Designing a nanobody against a Spirochaetes nucleotidyl transferase domain protein

The target is the polymerase nucleotidyl transferase domain-containing protein of Spirochaetes bacterium GWF1_51_8: MDKKTLISLGELKKRYLPEGFSIIGVFGSFARGQETEKSDIDILYEVDEKFLNKYTGLDAYVRLDKIRLEIRRSIHRNIDLVNKNSLRKSGKKNILSETVYVE

The starting nanobody, numbered sequentially along its chain, is: DVQLQESGGGSVQAGGSLTLSCTASGLVINIEEIGWYRQAPGKERELIATILLDGVKFYKDSVQGRFIITRDNTGDNTKSTVTLQMNRLKPEDTAVYYCNTLDRDSDDDTWGQGTRVTVSS

Co-folded model of the target and the binder:
């Protein structure tokens, strides 16, 4: 697992937490240590009531897309943001079992 | 250069606890993270926990809630100690445990020698 990316994820977690966007962890090939230089990073996230009260309707989608682009620029890799609360039951166990959680 | 030394491994019954320590010495001011990896027999080495200089922690799902990583930077620029408290140990936790850090100038990893943990049912 790329250590520079872990350091950046720790900084990004702190950056967005005050607005109610929480990076929960990473999963996929990056979490399994099977990433290549071109691999996307799969990031598991949650939003809380603070975020949802501030960004209503379409504004939430706009803000999430901006966050994705900011993370991409910081890490220099393509980013998939996946909402923990939107996981399908059939795949949720597999994603969570491979997740590297950031606290 | 930074040198890493693990300690605290041993044998314990399932449900028990062990505390591992990783002492970093040398130019420890350049360390931004220290990670714990483990390698079970016949398996690849896997990252299980990392702690950053600012206290942010990462845990693999298999150890989250059971293992606690902490870092002590007691004002001495020549030594840093990271502790892995392992609770509610399972036979699946049996492995050689390594600490590791990345030298950010060279992008080369530094590994400790490893410490063996055996968990009996």
């Amino acid at each position: 697992m790329d250590k520079k990316t872990l350091i950046s994820l720790g900084e990004l977690k702190k950056r967005y937490l005050p607005e109610g966007f929480s990076i929960i962890g990473v999963f996929g090939s990056f979490a399994r240590g099977q990433e290549t230089e071109k691999s996307d990073i799969d990031i598991l996230y949650e939003v809380d009531e603070k975020f949802l009260n501030k960004y209503t309707g379409l504004d939430a989608y706009v803000r999430l897309d901006k966050i994705r682009l900011e993370i991409r620029r910081s890490i220099h890799r393509n980013i998939d943001l996946v909402n923990k609360n939107s996981l399908r039951k059939s795949g949720k166990k597999n994603i969570l079992s491979e997740t590297v959680y950031v606290e | 250069d930074v040198q890493l030394q693990e300690s605290g491994g041993g044998s314990v019954q399932a449900g028990g606890s062990l505390t591992l320590s990783c002492t970093a010495s040398g130019l420890v001011i350049n360390i931004e993270e220290i990670g714990w990896y483990r390698q079970a027999p016949g398996k690849e080495r896997e990252l299980i926990a990392t702690i950053l200089l600012d206290g942010v922690k990462f845990y693999k799902d298999s150890v989250q809630g059971r293992f606690i990583i902490t870092r002590d930077n007691t004002g001495d620029n020549t030594k840093s100690t990271v502790t892995l408290q392992m609770n509610r140990l399972k036979p699946e936790d049996t492995a050689v445990y390594y600490c590791n850090t990345l030298d950010r100038d060279s992008d080369d990893d530094t590994w400790g020698q490893g410490t063996r943990v055996t968990v009996s049912s």

All structures and effects on binding described here are computed predictions, not laboratory measurements.

Round 1. Consider Asp54Asn and Tyr59Phe in the binder's CDR2. Asp54 forms a salt bridge with target Lys14, while Tyr59 pairs backbone to backbone with target Tyr101 and rests against target Glu103. Relative to the start, predicted affinity is raised. Phe59 keeps the tyrosine's contacts, and Asn54 hydrogen-bonds to the backbone of target Gly10 while still engaging Lys14. A neutral amide may suit this helix better than a charge, though neither substitution is tested alone. Both carry forward in the parent, the best design so far.

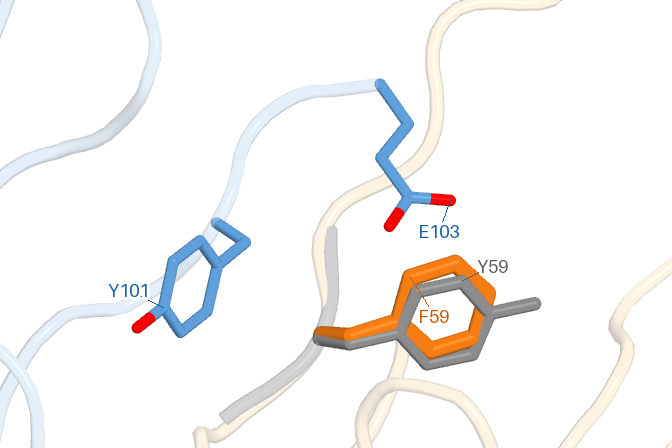
Tyr59Phe beside target Tyr101 and Glu103, with the old side chain gray, the new one orange and the target's residues blue. Throughout, dashed lines are the polar contacts of just the one model drawn; the text counts only contacts that most of the models share.

Round 2 makes Asn54Asp, Lys57Phe and, in CDR3, Thr101Trp. Asn54 engages target Gly10 and Lys14, Lys57 shares a backbone hydrogen bond with target Glu103, and binder Thr101 grazes target Lys3. The combination probably impairs binding severely. No reliable complex emerges, so the cause is unclear, and the parent stays.

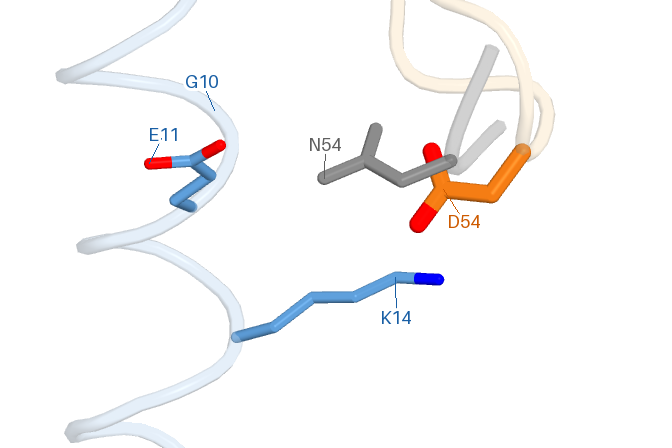
Asn54Asp overlaid on the parent's pose, near target Gly10, Glu11 and Lys14.

Round 3 brings Phe58Gln, Asn100Gln and Leu102Met. Phe58, in CDR2, nestles among target Leu6, Leu9, Val100 and Val102, while the two CDR3 residues contact target Lys3. Due to these substitutions, the predicted interaction is badly undermined. The binder cannot be placed with confidence. A polar amide in a hydrophobic patch is a plausible cause, but the other changes may contribute.

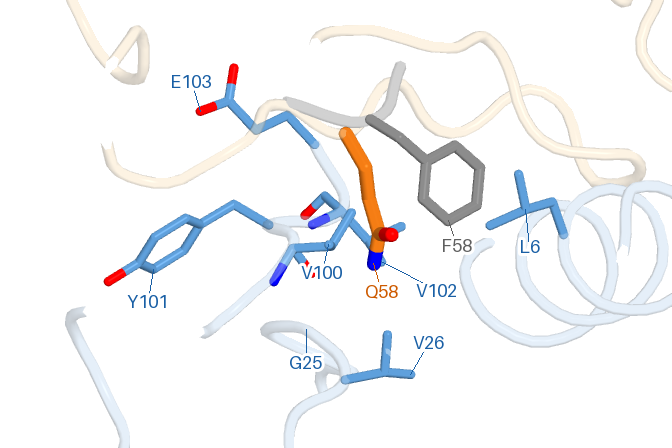
Phe58Gln overlaid on the parent's pose, near target Leu6, Val100 and Val102.

Round 4 pairs Leu52Phe with Phe58Ile. Leu52, also in CDR2, lies against target Ile7, and Phe58 covers the neighboring hydrophobic patch. Under this pair, predicted binding is far worse, with no trustworthy pose. Both replacements are nonpolar, which suggests that shape matters as well as hydrophobicity.

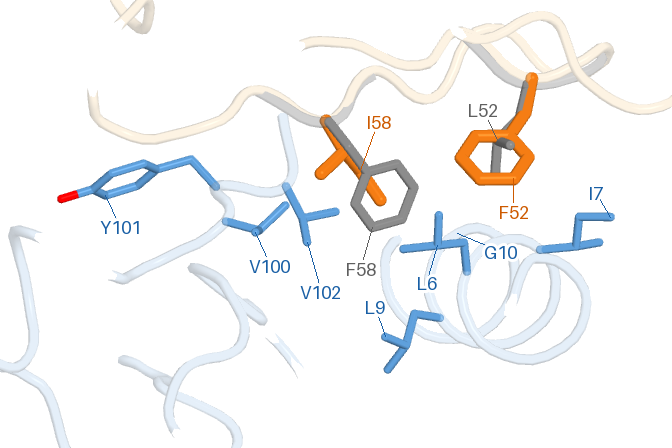
Phe58Ile and Leu52Phe overlaid on the parent's pose, near target Leu6, Ile7, Leu9 and Val102.

Round 5 changes Val56, which touches Gly10 and Lys14 on the target helix. Val56Thr in the binder: likely a poorer binder than the parent. Thr56 hydrogen-bonds to the Gly10 backbone but loses Lys14, and the backbone bond between binder Asp61 and target Thr99 disappears. Threonine is nearly the shape of valine, so the inference is that a methyl group serves better here than a hydroxyl, even one that finds a partner.

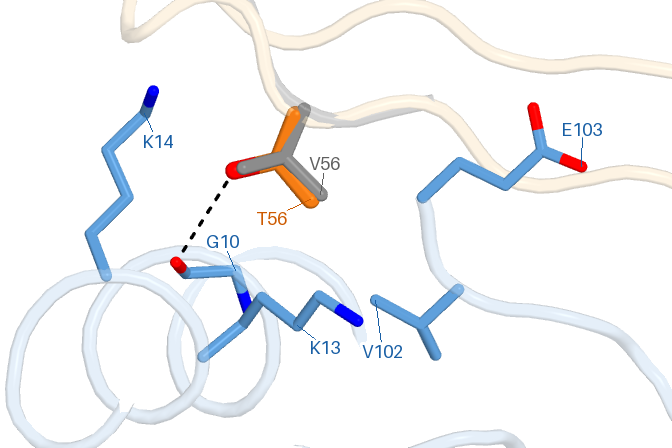
Val56Thr beside target Gly10, Lys13 and Lys14.

Round 6 combines Lys57Gln and Phe59Tyr, at residues whose backbones pair with target Glu103 and Tyr101. Here is the call for this pair: predicted binding is sharply down. The binding mode becomes uncertain. The starting design accommodates Tyr59, so losing a positive charge near acidic Glu103 may matter, but that remains a guess.

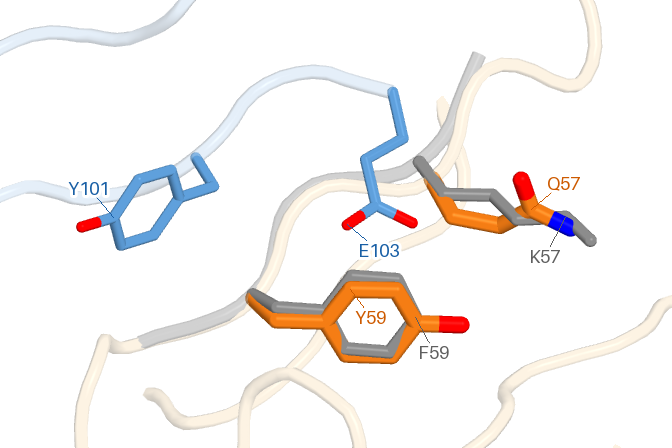
Phe59Tyr and Lys57Gln overlaid on the parent's pose, beside target Tyr101 and Glu103.

Round 7. Consider Leu52Met, Val56Tyr and Phe59Leu. The old residues touch target Ile7, target Gly10 and Lys14, and target Tyr101 and Glu103, respectively. Relative to the parent, predicted affinity is greatly lowered, and no dependable pose is found. Glycine lets a partner approach a helix closely, so a bulky tyrosine may crowd the space over Gly10, although the three effects cannot be separated.

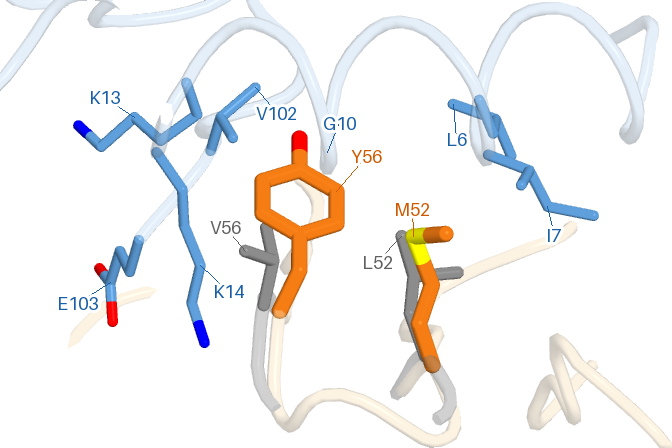
Val56Tyr and Leu52Met overlaid on the parent's pose, near target Ile7, Gly10 and Lys14.

Round 8 introduces Leu52Gly, Phe58Gly and Phe59Tyr, where the parent meets the target's Ile7, hydrophobic patch and Tyr101 strand. These substitutions probably weaken binding drastically. The complex is too uncertain to interpret. The glycines remove nonpolar surface and add backbone flexibility, and either could be costly.

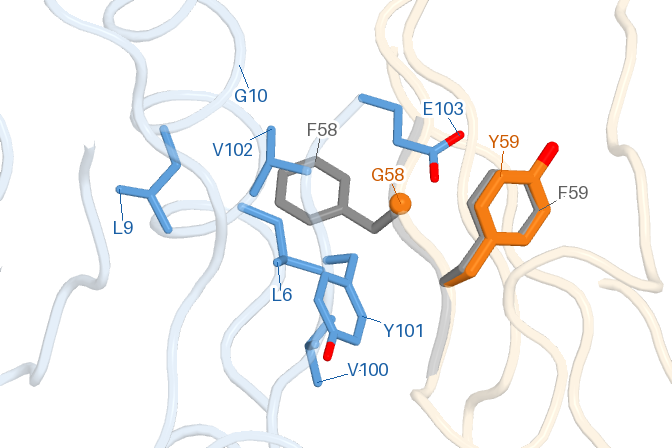
Phe58Gly and Phe59Tyr overlaid on the parent's pose, near target Leu6, Leu9, Tyr101 and Val102.

Round 9 tests Phe58Leu alone, replacing the ring that touches target Leu6, Leu9, Val100 and Val102. Due to this substitution, the modelled interaction is heavily undermined. Leu58 retains Leu6 and both valines but no longer reaches Leu9. The patch apparently needs the length and breadth of the ring to be filled.

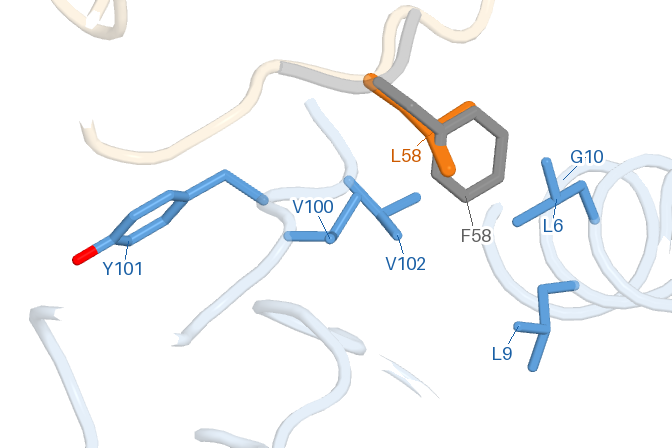
Phe58Leu among target Leu6, Leu9, Val100 and Val102.

Round 10 joins Leu52Tyr, Phe58Leu and Phe59Tyr, again at the contacts with the target's Ile7, hydrophobic patch and Tyr101 strand. Under these changes, binding is expected to be much worse, and the binder has no well-defined placement. Phe58Leu is already damaging alone, so we learn little about the tyrosines.

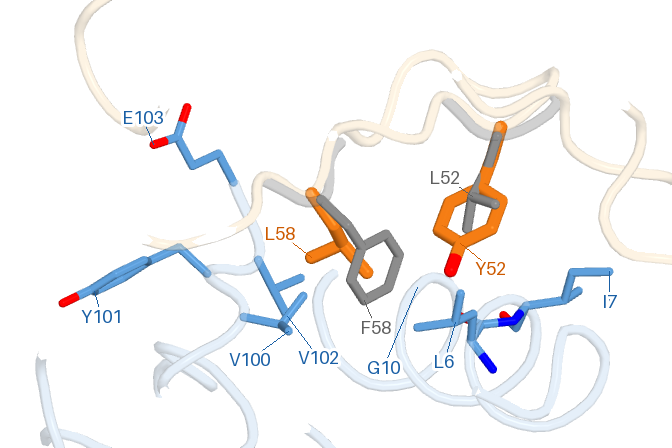
Phe58Leu and Leu52Tyr overlaid on the parent's pose, near target Leu6, Ile7 and Val102.

Round 11 alters only Leu52, the neighbor of target Ile7. Leu52Ile in the binder: likely a far poorer binder than the parent. No credible pose remains to explain why. Isoleucine has the same atoms as leucine but branches nearer the backbone, which may disturb the fit or the shape of CDR2.

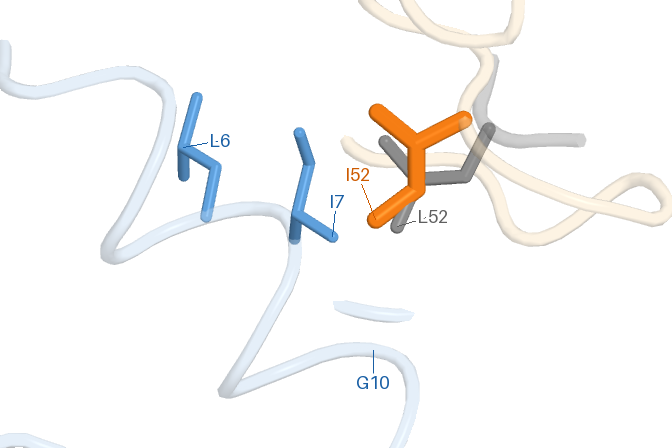
Leu52Ile overlaid on the parent's pose, near target Leu6, Ile7 and Gly10.

Round 12 makes Val56Ala, Phe59Leu and Arg104Tyr. Val56 contacts target Gly10 and Lys14, Phe59 contacts target Tyr101 and Glu103, and Arg104 in CDR3 has no stable partner on the target. Here is the call for this trio: predicted binding is steeply down. The docking is unreliable. Shrinking two interface side chains may leave gaps, but no single change can be blamed.

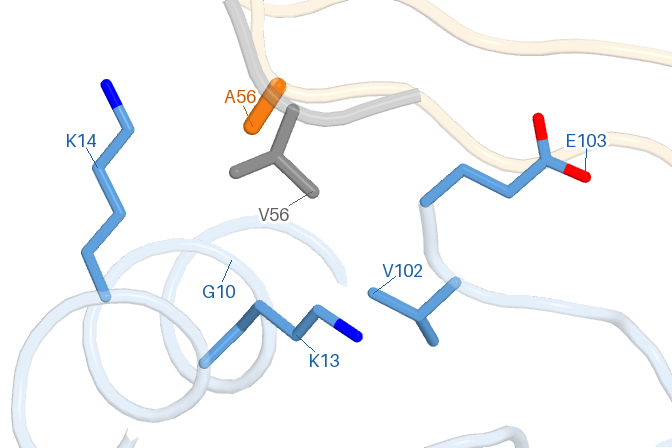
Val56Ala overlaid on the parent's pose, near target Gly10, Lys13 and Lys14.

Round 13. Consider Glu32Leu with Val56Thr. Glu32, in CDR1, leans on target Ile7, and Val56 on target Gly10 and Lys14. Relative to the parent, predicted affinity is much lowered. Leu32 keeps Ile7, while Thr56 touches only Gly10, now without a hydrogen bond. The drop exceeds that for Val56Thr alone, suggesting that Leu32 adds a cost, perhaps by removing a negative charge near the target's lysines.

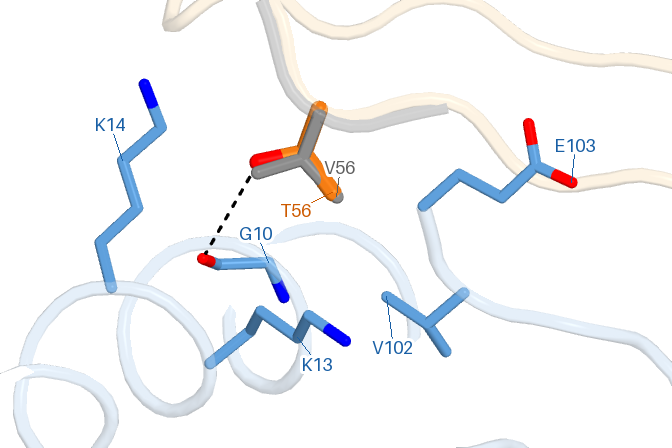
Val56Thr beside target Gly10, Lys13 and Lys14.

Round 14 places Phe58Val over target Leu6, Leu9, Val100 and Val102, all of which the ring contacts. Phe58Val probably impairs binding greatly. Valine only brushes target Leu6, Val100, Tyr101 and Val102, and misses Leu9. It seems too short to fill the space between helix and strand.

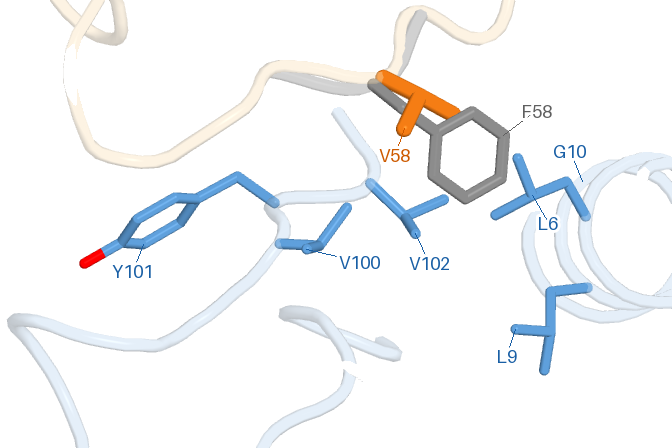
Phe58Val among target Leu6, Leu9, Val100 and Val102.

Round 15 makes Leu53Ser in CDR2 and Arg104Ala and Asp108Glu in CDR3. None of the old residues touches the target consistently. Due to these substitutions, the predicted interaction is reinforced. The new residues make no lasting contact either, so contacts do not explain the gain. Loop conformation or the loss of a positive charge could be involved. All three enter the parent.

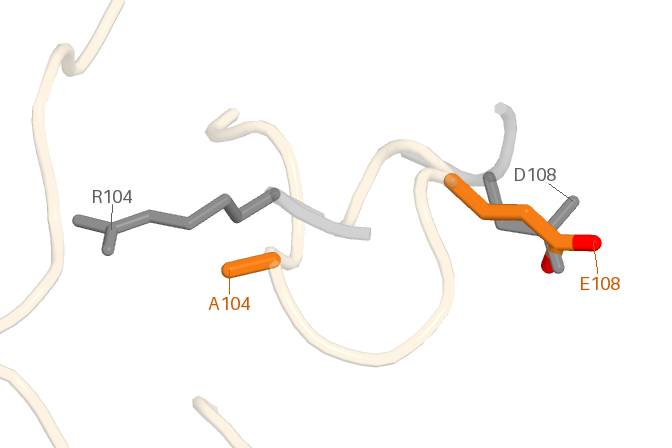
Arg104Ala and Asp108Glu, with no target residue close enough to be drawn.

Round 16 tests Glu33Ala in CDR1. Glu33 lies against target Lys3 and Ile7 and forms a salt bridge with Lys3. Under this substitution, predicted binding is better. Ala33 makes no persistent contact, but the surroundings rearrange. Binder Glu32 now forms a salt bridge with Lys3 and binder Asp103 settles against it, while binder Asn100 and Asp109 lose their bonds to it. Removing one carboxylate may let the others surround the lysine more favorably. Ala33 joins the parent.

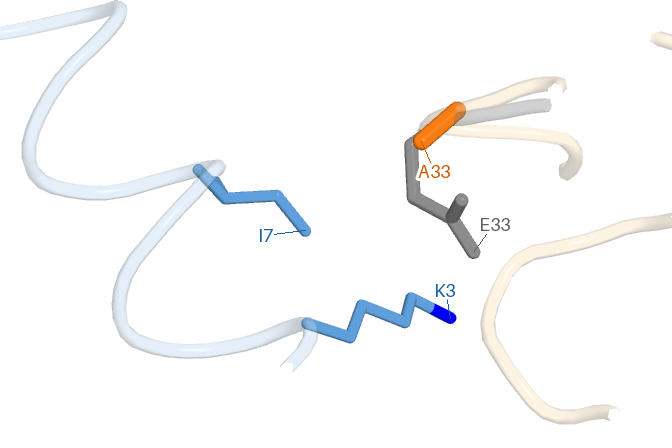
Glu33Ala near target Lys3 and Ile7.

Round 17 takes up Phe58, which still spans target Leu6, Leu9, Val100 and Val102. Phe58Ile in the binder: likely a poorer binder than the parent. Ile58 holds only Leu6 and Val102. Binder Glu32 also sits less closely against target Lys3, and binder Asp61 loses its backbone bond to target Thr99. An underfilled patch may loosen the wider interface.

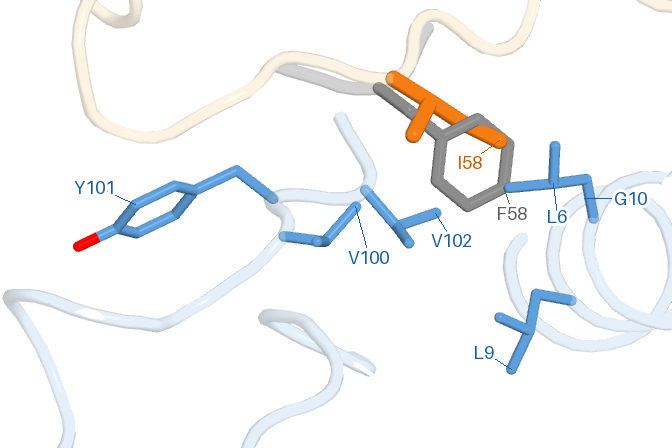
Phe58Ile among target Leu6, Leu9, Val100 and Val102.

Round 18 pairs Asn54Thr with Phe59Trp. Asn54 hydrogen-bonds to target Gly10 and Lys14, and Phe59 runs alongside target Tyr101 and Glu103. Here is the call for this pair: predicted binding is far down, without a convincing pose. Threonine may be too short to replace the amide, or tryptophan too large beside the strand.

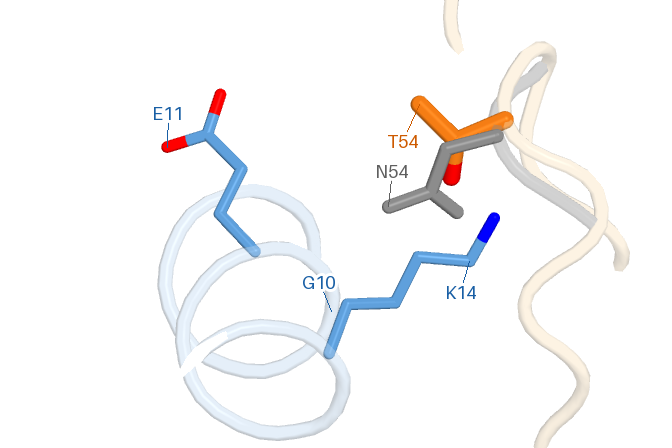
Asn54Thr overlaid on the parent's pose, near target Gly10, Glu11 and Lys14.

Round 19. Consider Val56Thr with Phe58Ile. In this parent Val56 touches target Gly10, Lys13 and Lys14, and Phe58 fills the hydrophobic patch. Relative to the parent, predicted affinity is strongly lowered. Thr56 hydrogen-bonds to Gly10 but loses both lysines, Ile58 loses target Leu9 and Val100, and binder Glu32 again eases away from target Lys3. Each substitution is unfavorable alone, and their costs appear to accumulate.

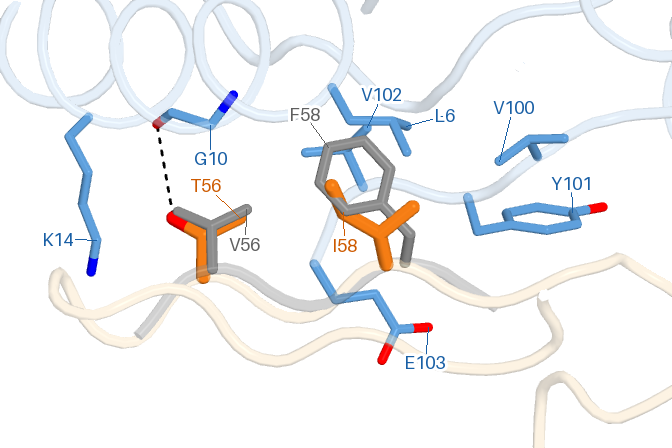
Phe58Ile and Val56Thr near target Leu6, Gly10, Lys14 and Val102.

The best design overall comes from round 16 and carries Glu33Ala, Leu53Ser, Asp54Asn, Tyr59Phe, Arg104Ala and Asp108Glu. It is predicted to bind far better than the start, with a confidently modelled interface. Its sequence is: DVQLQESGGGSVQAGGSLTLSCTASGLVINIEAIGWYRQAPGKERELIATILSNGVKFFKDSVQGRFIITRDNTGDNTKSTVTLQMNRLKPEDTAVYYCNTLDADSDEDTWGQGTRVTVSS

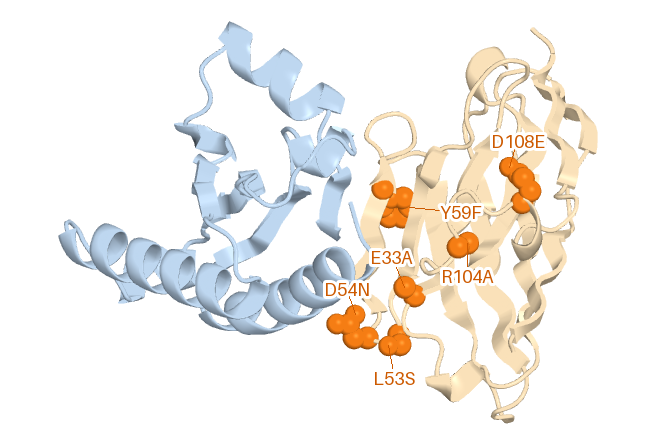
The whole final complex, with the target pale blue, the binder pale orange and the side chains that differ from the start as orange spheres.

The predictions favor a binder that uses CDR2 to bridge the target's N-terminal helix and C-terminal strand. Binder position 58 wants phenylalanine to cover target Leu6, Leu9, Val100 and Val102, since leucine, isoleucine and valine all fall short. Along the helix, they favor leucine at 52 against target Ile7, nonpolar valine at 56 over target Gly10, Lys13 and Lys14, and, less certainly, asparagine at 54.

Along the strand, the best model pairs the backbones of binder Lys57, Phe59 and Asp61 with target Glu103, Tyr101 and Thr99, supported by framework Gln64, though these side chains are never varied alone. Target Lys3 is met by the acidic binder residues Glu32 and Asp103 and by binder Leu102, with alanine preferred to glutamate at 33.

The predictions argue against smaller aliphatic side chains at 58, isoleucine at 52 and threonine at 56. They also caution against judging a substitution by one hydrogen bond or salt bridge, because on this target the fit of the surrounding residues appears to count for more.